Researcher: The target is an HTH hxlR-type domain-containing protein from Bacillales: MQQQLYFSTESLLSFFIVYTTKITLYNFNYNTDKFVTINILFARGRSKIMVIHYKDKEFFTGKDLALSVIGGRWKIAIIWCLLQRSPLRLSEIQKKLPEVNQRMLIRQLRELEDDKIITRCVYPVVPPKVEYELSEIGHQLENVVTAICDWGDDFSDFVEKDSDERS

The starting design is a 75-residue minibinder: PSDVEFSEDERDFLAVNLEDAIDDPDTAPDLEGVDPDDFDYQDPDNVALLVRVYARSGKFAVAASIYRIYEALVA

A model of the two together, with the target as the first chain:
């Protein structure tokens, strides 16, 4: 069976080069200066492969990208604190999360800042003041974080009921 | 000892800048041997070290803000 289609333009060639060159097509589209969606639309399949480039890494699903950003230790808890009240000082966040040591908290906050989820606000006053607040994109996580917390509350009820039934 | 207190704002500012400098390859060598868990933020010598680290790296606004904390500490 003929598996190869005509090679026309750089973008169209990416869509028409058959699965026998899948790795080559993938790398070709990966090297563009923009986010690339690779659509493999040929006789053998209609799968859509989306490659997301972020901070020199590749992600094949939005789930994997999301986990890389908010799936770190303590990150959901920090975002939840900032959703309740923002801005907060480092010491105020630390009081809400007493089980995390200060070095780890600062590193988690830096990672969230590097991912543009929060903003570190340094006020040039005397004495200098450091606060953290959710960015615009960080606020879009409200529904996600709330859903995680709600499911956790529901699951804790399940766990308590299961434990009582086994006692 | 006297009732001279660092505010939480000064402590927060020093802690954030210490950890940033330790994790930054441009400033980390200047902090070799510093244990952040043992870093006394009310020790003027420690605060002065941070001033020098940030000044040497060309981050003069940060260095100046740390220097003002140093001044308050030794006043």
């Amino acid at each position: 069976m003929q598996q190869q289609l005509y090679f026309s333009t750089e973008s169209l060639l990416s869509f028409f080069i058959v699965y026998t060159t899948k790795i080559t097509l993938y790398n070709f589209n990966y090297n563009t200066d923009k986010f690339v969606t690779i659509n493999i639309l040929f006789a053998r399949g209609r799968s859509k492969i989306m490659v997301i480039h972020y901070k020199d890494k590749e992600f094949f699903t939005g789930k994997d990208l999301a986990l890389s950003v908010i799936g770190g230790r303590w990150k959901i808890a920090i975002i939840w604190c900032l959703l309740q009240r923002s801005p907060l000082r480092l010491s105020e966040i630390q009081k809400k999360l007493p089980e995390v040591n200060q070095r780890m908290l600062i590193r988690q906050l830096r990672e969230l800042e590097d991912d543009k989820i929060i903003t570190r606000c340094v006020y040039p006053v005397v004495p200098p003041k450091v606060e953290y607040e959710l960015s615009e994109i960080g606020h879009q996580l409200e529904n996600v974080v709330t859903a995680i917390c709600d499911w956790g509350d529901d699951f804790s009820d399940f766990v308590e009921k299961d434990s009582d039934e086994r006692s | 000892p006297s009732d001279v207190e660092f505010s939480e704002d000064e402590r927060d500012f020093l802690a954030v800048n210490l950890e940033d400098a330790i994790d930054d390859p441009d400033t980390a060598p200047d902090l070799e041997g510093v244990d952040p868990d043992d870093f006394d933020y009310q020790d003027p010598d420690n605060v002065a070290l941070l001033v020098r680290v940030y000044a040497r790296s060309g981050k003069f606004a940060v260095a100046a803000s740390i220097y003002r904390i140093y001044e308050a500490l030794v006043a």

What does the site look like?

Modeller: Every structure and binding outcome here is computed by prediction, and none is measured. The target offers a basic surface, with Arg89, Lys95, Arg103, Arg107, Arg110 and Arg120, alongside nonpolar residues such as Leu90, Ile106, Val122, Pro128 and Val130. The binder lays its first helix across them. Its Glu8, Asp9, Glu19, Asp20 and Asp23 form salt bridges, its Asp12 hydrogen-bonds to target Ser91, and its Phe13 rests on target Val122, Pro128 and Val130. Each mutant is compared with the parent, meaning the best design so far.

Researcher: Label the A15E, D23W mutant as a gain, a loss or neutral for binding.

Modeller: A large predicted loss. Binder Asp23 pairs with target Arg107 and Arg110, which tryptophan cannot do by charge. Binder Ala15 grazes target Leu90, Gln102 and Ile106, a partly nonpolar spot that may not suit glutamate. The mutant cannot be placed reliably, and either change could be responsible.

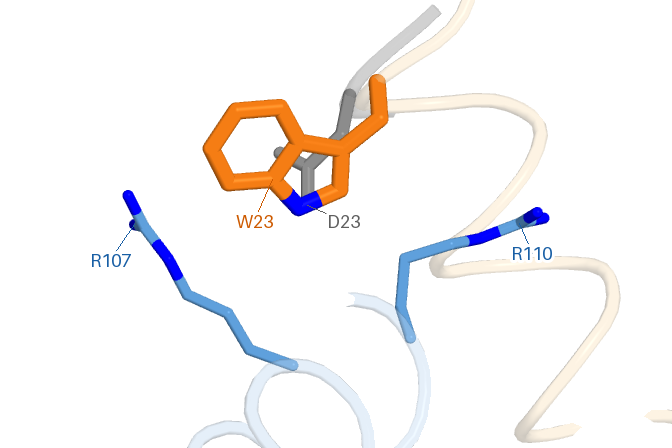
D23W is shown near target Arg107 and Arg110, with the old side chain gray, the new one orange and target residues blue. Throughout, dashed lines are the polar contacts of just the one model drawn; the text follows the consensus of the predictions, so the two can differ.

Researcher: Before I put D12E, F13E, V16I and D23S on the order sheet, does that combination hurt binding?

Modeller: Yes, predicted binding suffers badly, and no convincing complex forms. The binder trades the Phe13 ring for a charge beside a nonpolar patch and again gives up the charge of Asp23. It also lengthens Asp12, which bonds to target Ser91, and Val16, which touches target Arg120. The four effects cannot be separated.

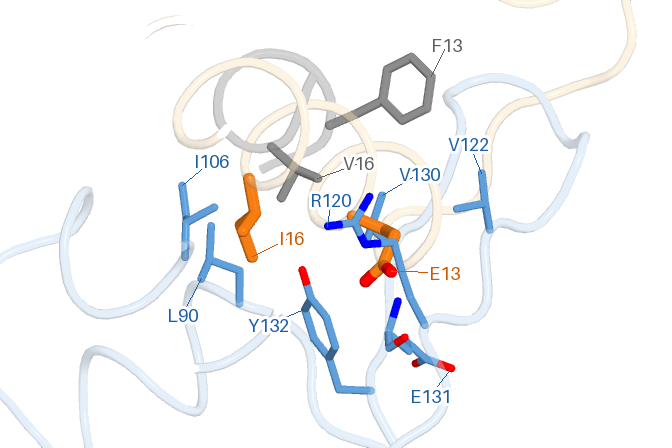
F13E and V16I are overlaid on the parent's pose, near target Leu90, Ile106, Arg120, Val122 and Val130.

Researcher: Evaluate the effect of P36E with R68F on affinity.

Modeller: Predicted affinity decreases. In the binder's loop, Glu36 keeps proline's contact with target Arg103 and adds salt bridges to Arg103 and Arg107. However, binder Phe68 finds no stable partner where arginine brushed target Val126, and binder Phe13 leaves target Val122. Extra salt bridges evidently do not guarantee improvement, and the loop may miss proline's rigidity.

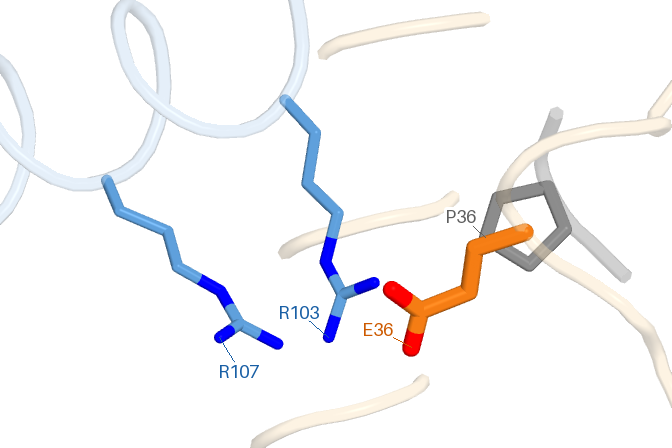
P36E is shown with target Arg103 and Arg107.

Researcher: Is D9N with P36W a gain, a loss or neutral?

Modeller: A predicted loss. Binder Asn9 still lies against target Lys129, but the salt bridge to Arg89 becomes a hydrogen bond. Binder Trp36 only touches target Arg103, as proline did, and Phe13 again loses target Val122. The missing charge pair is a plausible cause, though it is not isolated.

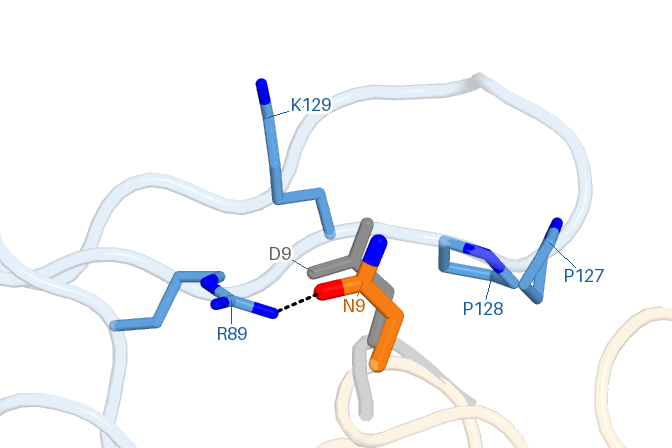
D9N is shown with target Arg89, Pro127, Pro128 and Lys129.

Researcher: Before I order F13I with E19M, does it hurt binding?

Modeller: No, it is predicted to be essentially neutral, so the parent stays. Binder Ile13 keeps target Pro128 and Val130, exchanging Val122 for Lys129. Binder Met19 loses the salt bridge to target Arg103 but lies along Arg103, Ile106 and Arg107, retaining the backbone hydrogen bond to Arg110. Binder Asp37 now pairs with Arg103, which may compensate.

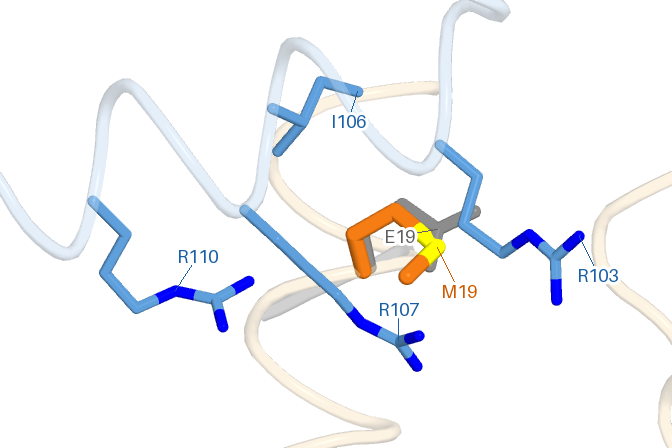
E19M is shown with target Arg103, Ile106, Arg107 and Arg110.

Researcher: How do F6L, A15T, A21G and V47I together affect affinity?

Modeller: There is no discernible effect on predicted affinity, and they are not kept. Binder Thr15 meets target Leu90, Gln102 and Ile106 more fully than alanine did, while the other changed positions stay off the target. Meanwhile, binder Phe13 loses target Val122 and binder Val16 loses target Arg120, perhaps cancelling the added packing.

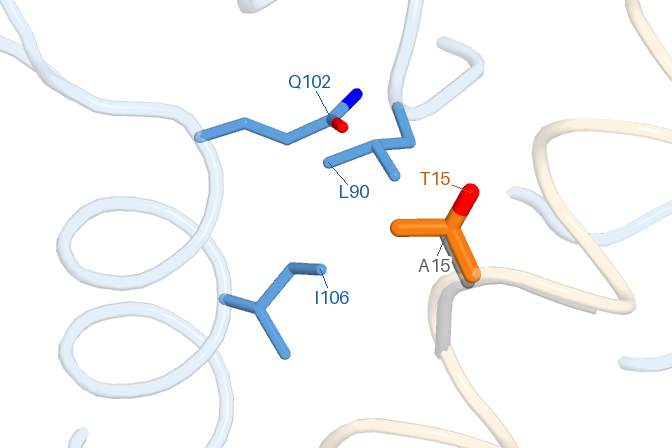
A15T is shown with target Leu90, Gln102 and Ile106.

Researcher: Label D9W with V16I: gain, loss or neutral?

Modeller: A predicted gain, and this becomes the parent. Where binder Val16 touched target Arg120, Ile16 reaches Leu90, Val130 and Tyr132, so its extra carbon plausibly fills a hydrophobic recess. Binder Trp9 replaces a salt bridge with packing against target Arg89, Lys129 and Glu131. Binder Phe13 loses target Val122 here too, so that contact seems dispensable. The credit belongs to the pair.

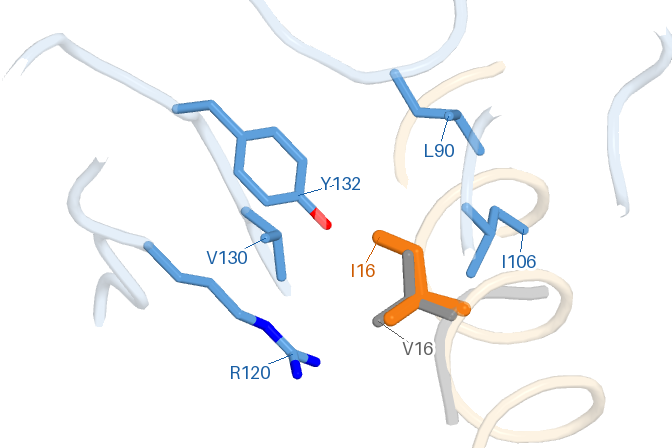
V16I is shown with target Leu90, Ile106, Arg120, Val130 and Tyr132.

Researcher: Before F6L, E8D, N17F and R68F go on the order sheet, do they hurt binding?

Modeller: No, they are predicted to help, and all four carry forward. Binder Phe17 settles on target Val122 and Phe68 on target Val126, where neither predecessor made a lasting contact. Covering those valines may explain the gain, although Phe68 did not engage in the earlier background. Binder Asp8 keeps the salt bridge to target Arg89 but loses Lys95, and position 6 stays out of the interface.

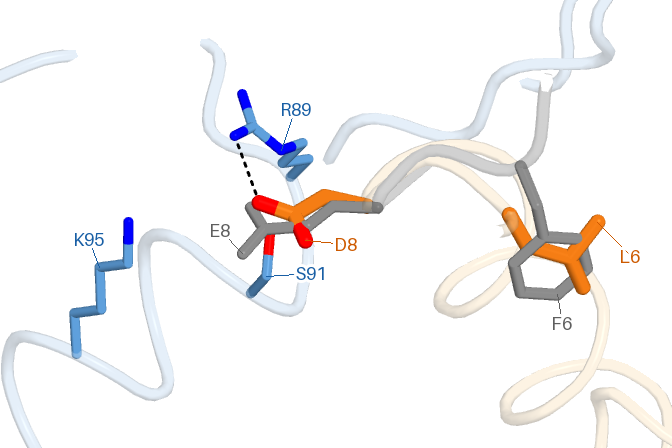
E8D and F6L are shown with target Arg89, Ser91 and Lys95.

Researcher: Evaluate the effect of I16W with D37W on affinity.

Modeller: Predicted affinity falls sharply, with no dependable placement of the binder. In the parent, Ile16 nestles among target Leu90, Ile106, Val130 and Tyr132, whereas binder Asp37 only skims target Arg103. I suspect tryptophan is too bulky for the recess, but the loop change may contribute.

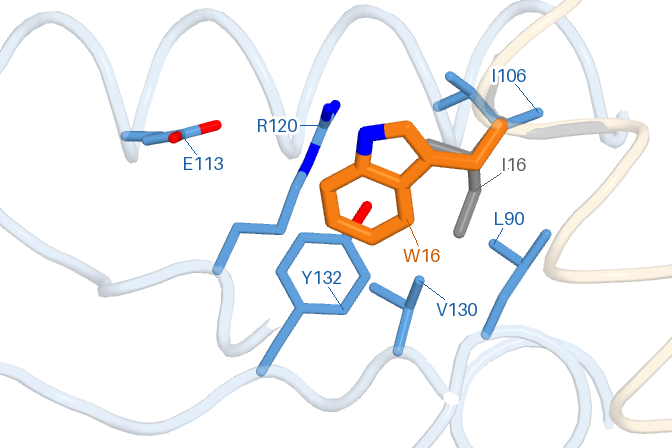
I16W is overlaid on the parent's pose, near target Leu90, Ile106, Glu113, Arg120, Val130 and Tyr132.

Researcher: Gain, loss or neutral for W9D with I16Q?

Modeller: A large predicted loss, leaving no trustworthy complex to inspect. The binder gives up Trp9's packing on target Arg89, Lys129 and Glu131, but the starting design docks with Asp9. That points toward Gln16, whose polar amide would be costly to bury in the hydrophobic recess.

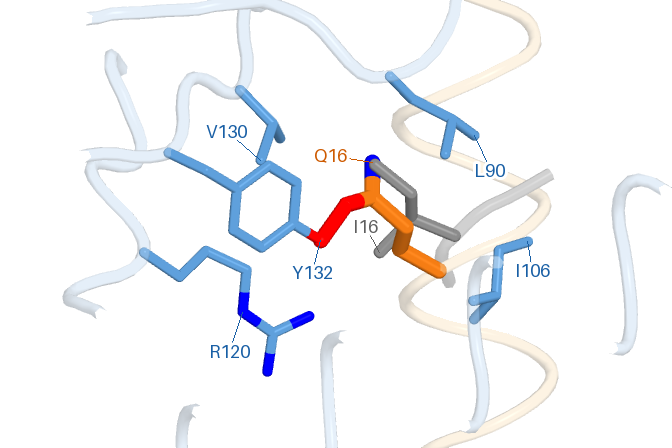
I16Q is shown with target Leu90, Ile106, Arg120, Val130 and Tyr132.

Researcher: Before I order D8T with I16L, does binding suffer?

Modeller: Yes, severely in the prediction, and the binder's position becomes uncertain. Threonine cannot reproduce binder Asp8's salt bridge to target Arg89. Leucine is about as hydrophobic as isoleucine but branches differently, so the recess may be selective for shape. This pair cannot tell us which matters more.

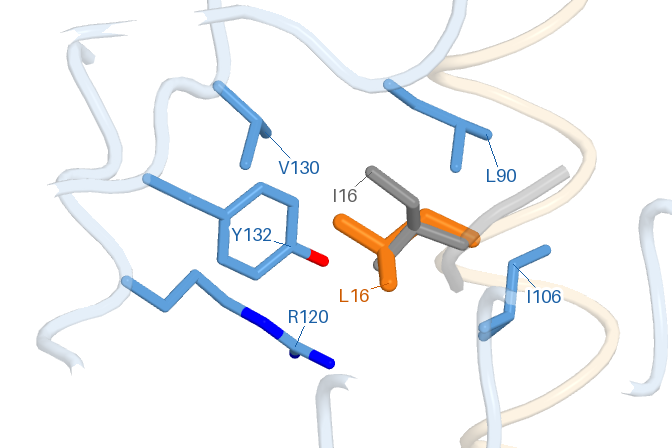
I16L is overlaid on the parent's pose, near target Leu90, Ile106, Arg120, Val130 and Tyr132.

Researcher: What is the effect of W9D, F17A, D20Q and V47I on affinity?

Modeller: Modelled affinity decreases greatly. Binder Asp20 bridged target Arg110 and Arg120, while Gln20 hardly reaches Arg110. Binder Ala17 loses target Val122, Asp9 swaps tryptophan's packing for a salt bridge to target Arg89, and position 47 remains uninvolved. Binder Asp12, Phe13 and Ile16 also shed contacts, suggesting that the whole helix sits less snugly.

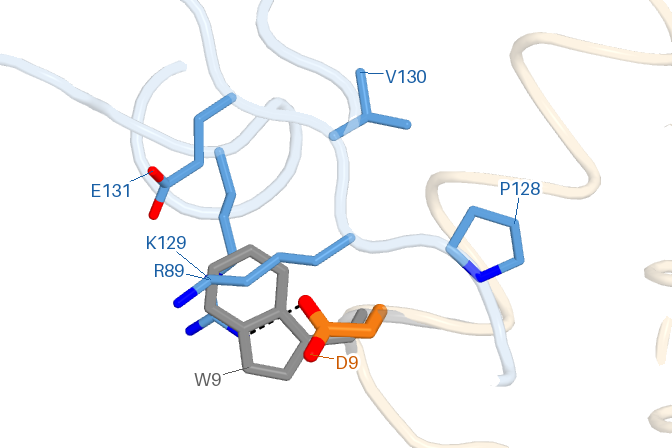
W9D is shown with target Arg89, Pro128, Lys129, Val130 and Glu131.

Researcher: How would you label D12Y with I69W?

Modeller: A large predicted loss, without a credible bound arrangement. Binder Asp12 pairs with target Arg89 and hydrogen-bonds to the Leu90 and Ser91 backbone and the Ser91 side chain. A bulky, neutral tyrosine is unlikely to reproduce that network. Tryptophan may also crowd target Pro128, where binder Ile69 rests.

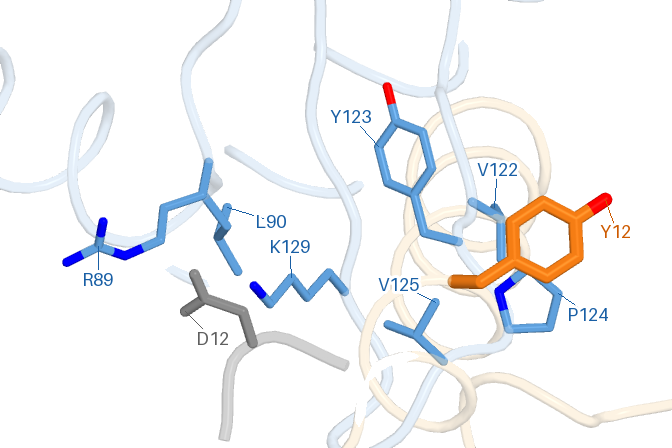
D12Y is overlaid on the parent's pose, near target Arg89, Leu90, Val122, Pro124 and Lys129.

Researcher: Before I put W9D with L18F on the order sheet, does it hurt binding?

Modeller: No, it improves predicted binding and becomes the parent. Binder Asp9 gives up target Glu131, keeps Lys129 and pairs with Arg89, while binder Asp8 and Asp12 lose their bridges to that arginine. Binder Asp37 gains one to target Arg103. Neither Leu18 nor Phe18 engages the target, so the contacts do not fully explain the gain; the ring might help the binder's own packing.

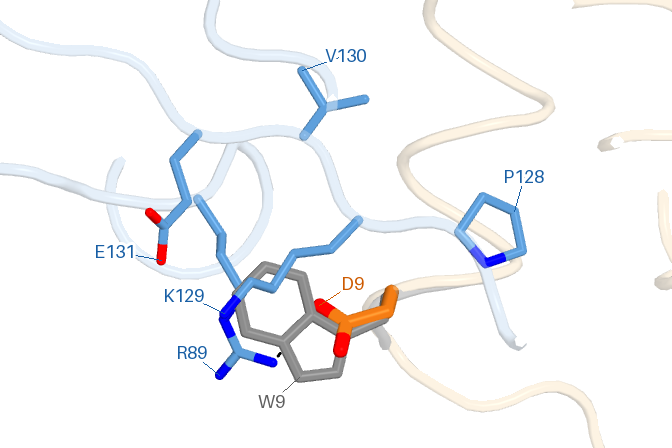
W9D is shown beside target Arg89, Pro128, Lys129, Val130 and Glu131.

Researcher: Evaluate the effect of D3K, F18L, Y54A and F68R on affinity.

Modeller: Predicted affinity drops steeply. Binder Arg68 still touches target Val126, and the other changed positions have no persistent target contact before or after. Yet the binder shifts, separating its Phe13, Asp37 and Ile69 from target Val130, Arg103 and Pro128, respectively. Removing the rings at 18 and 54 may weaken the support behind the interface.

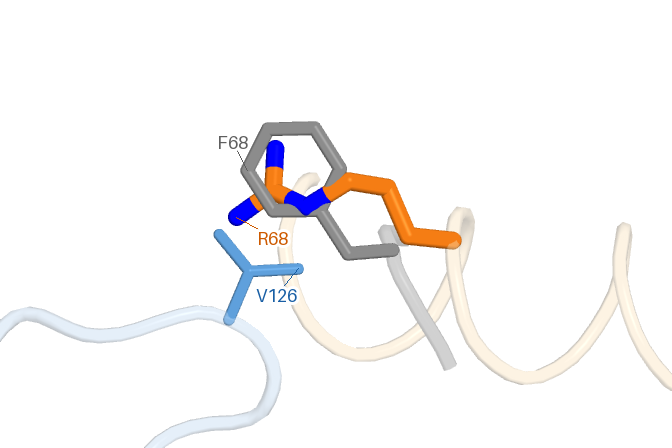
F68R is shown with target Val126.

Researcher: Which design comes out best overall?

Modeller: The parent produced by W9D with L18F: PSDVELSDDERDFLAIFFEDAIDDPDTAPDLEGVDPDDFDYQDPDNVALLVRVYARSGKFAVAASIYFIYEALVA

Relative to the start, it carries F6L, E8D, V16I, N17F, L18F and R68F. Its predicted binding is far better, and its interface is modelled with confidence.

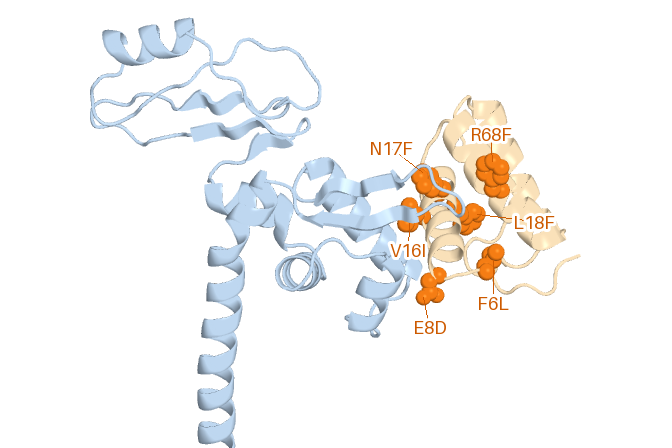
The final complex shows the target in pale blue and the binder in pale orange, with side chains that differ from the start as orange spheres.

Researcher: What does this target want from a binder?

Modeller: The predictions favor a helix with a hydrophobic middle flanked by acids. Binder Ile16 fits against target Leu90, Val130 and Tyr132, while binder Phe13, Phe17, Phe68 and Ile69 cover the target's nonpolar stretch from Val122 to Val130. Binder Asp12 holds target Leu90 and Ser91 by hydrogen bonds, Asp9 pairs with target Arg89, and Asp20 and Asp23 engage target Arg107, Arg110 and Arg120. Isoleucine at binder position 13 and methionine at 19 appear tolerable together.

They disfavor tryptophan, glutamine or even leucine at binder position 16, enlarging Asp12, neutralizing Asp20 or Asp23, and stripping aromatics from behind the interface. Since every mutant combines changes, these preferences remain inferences.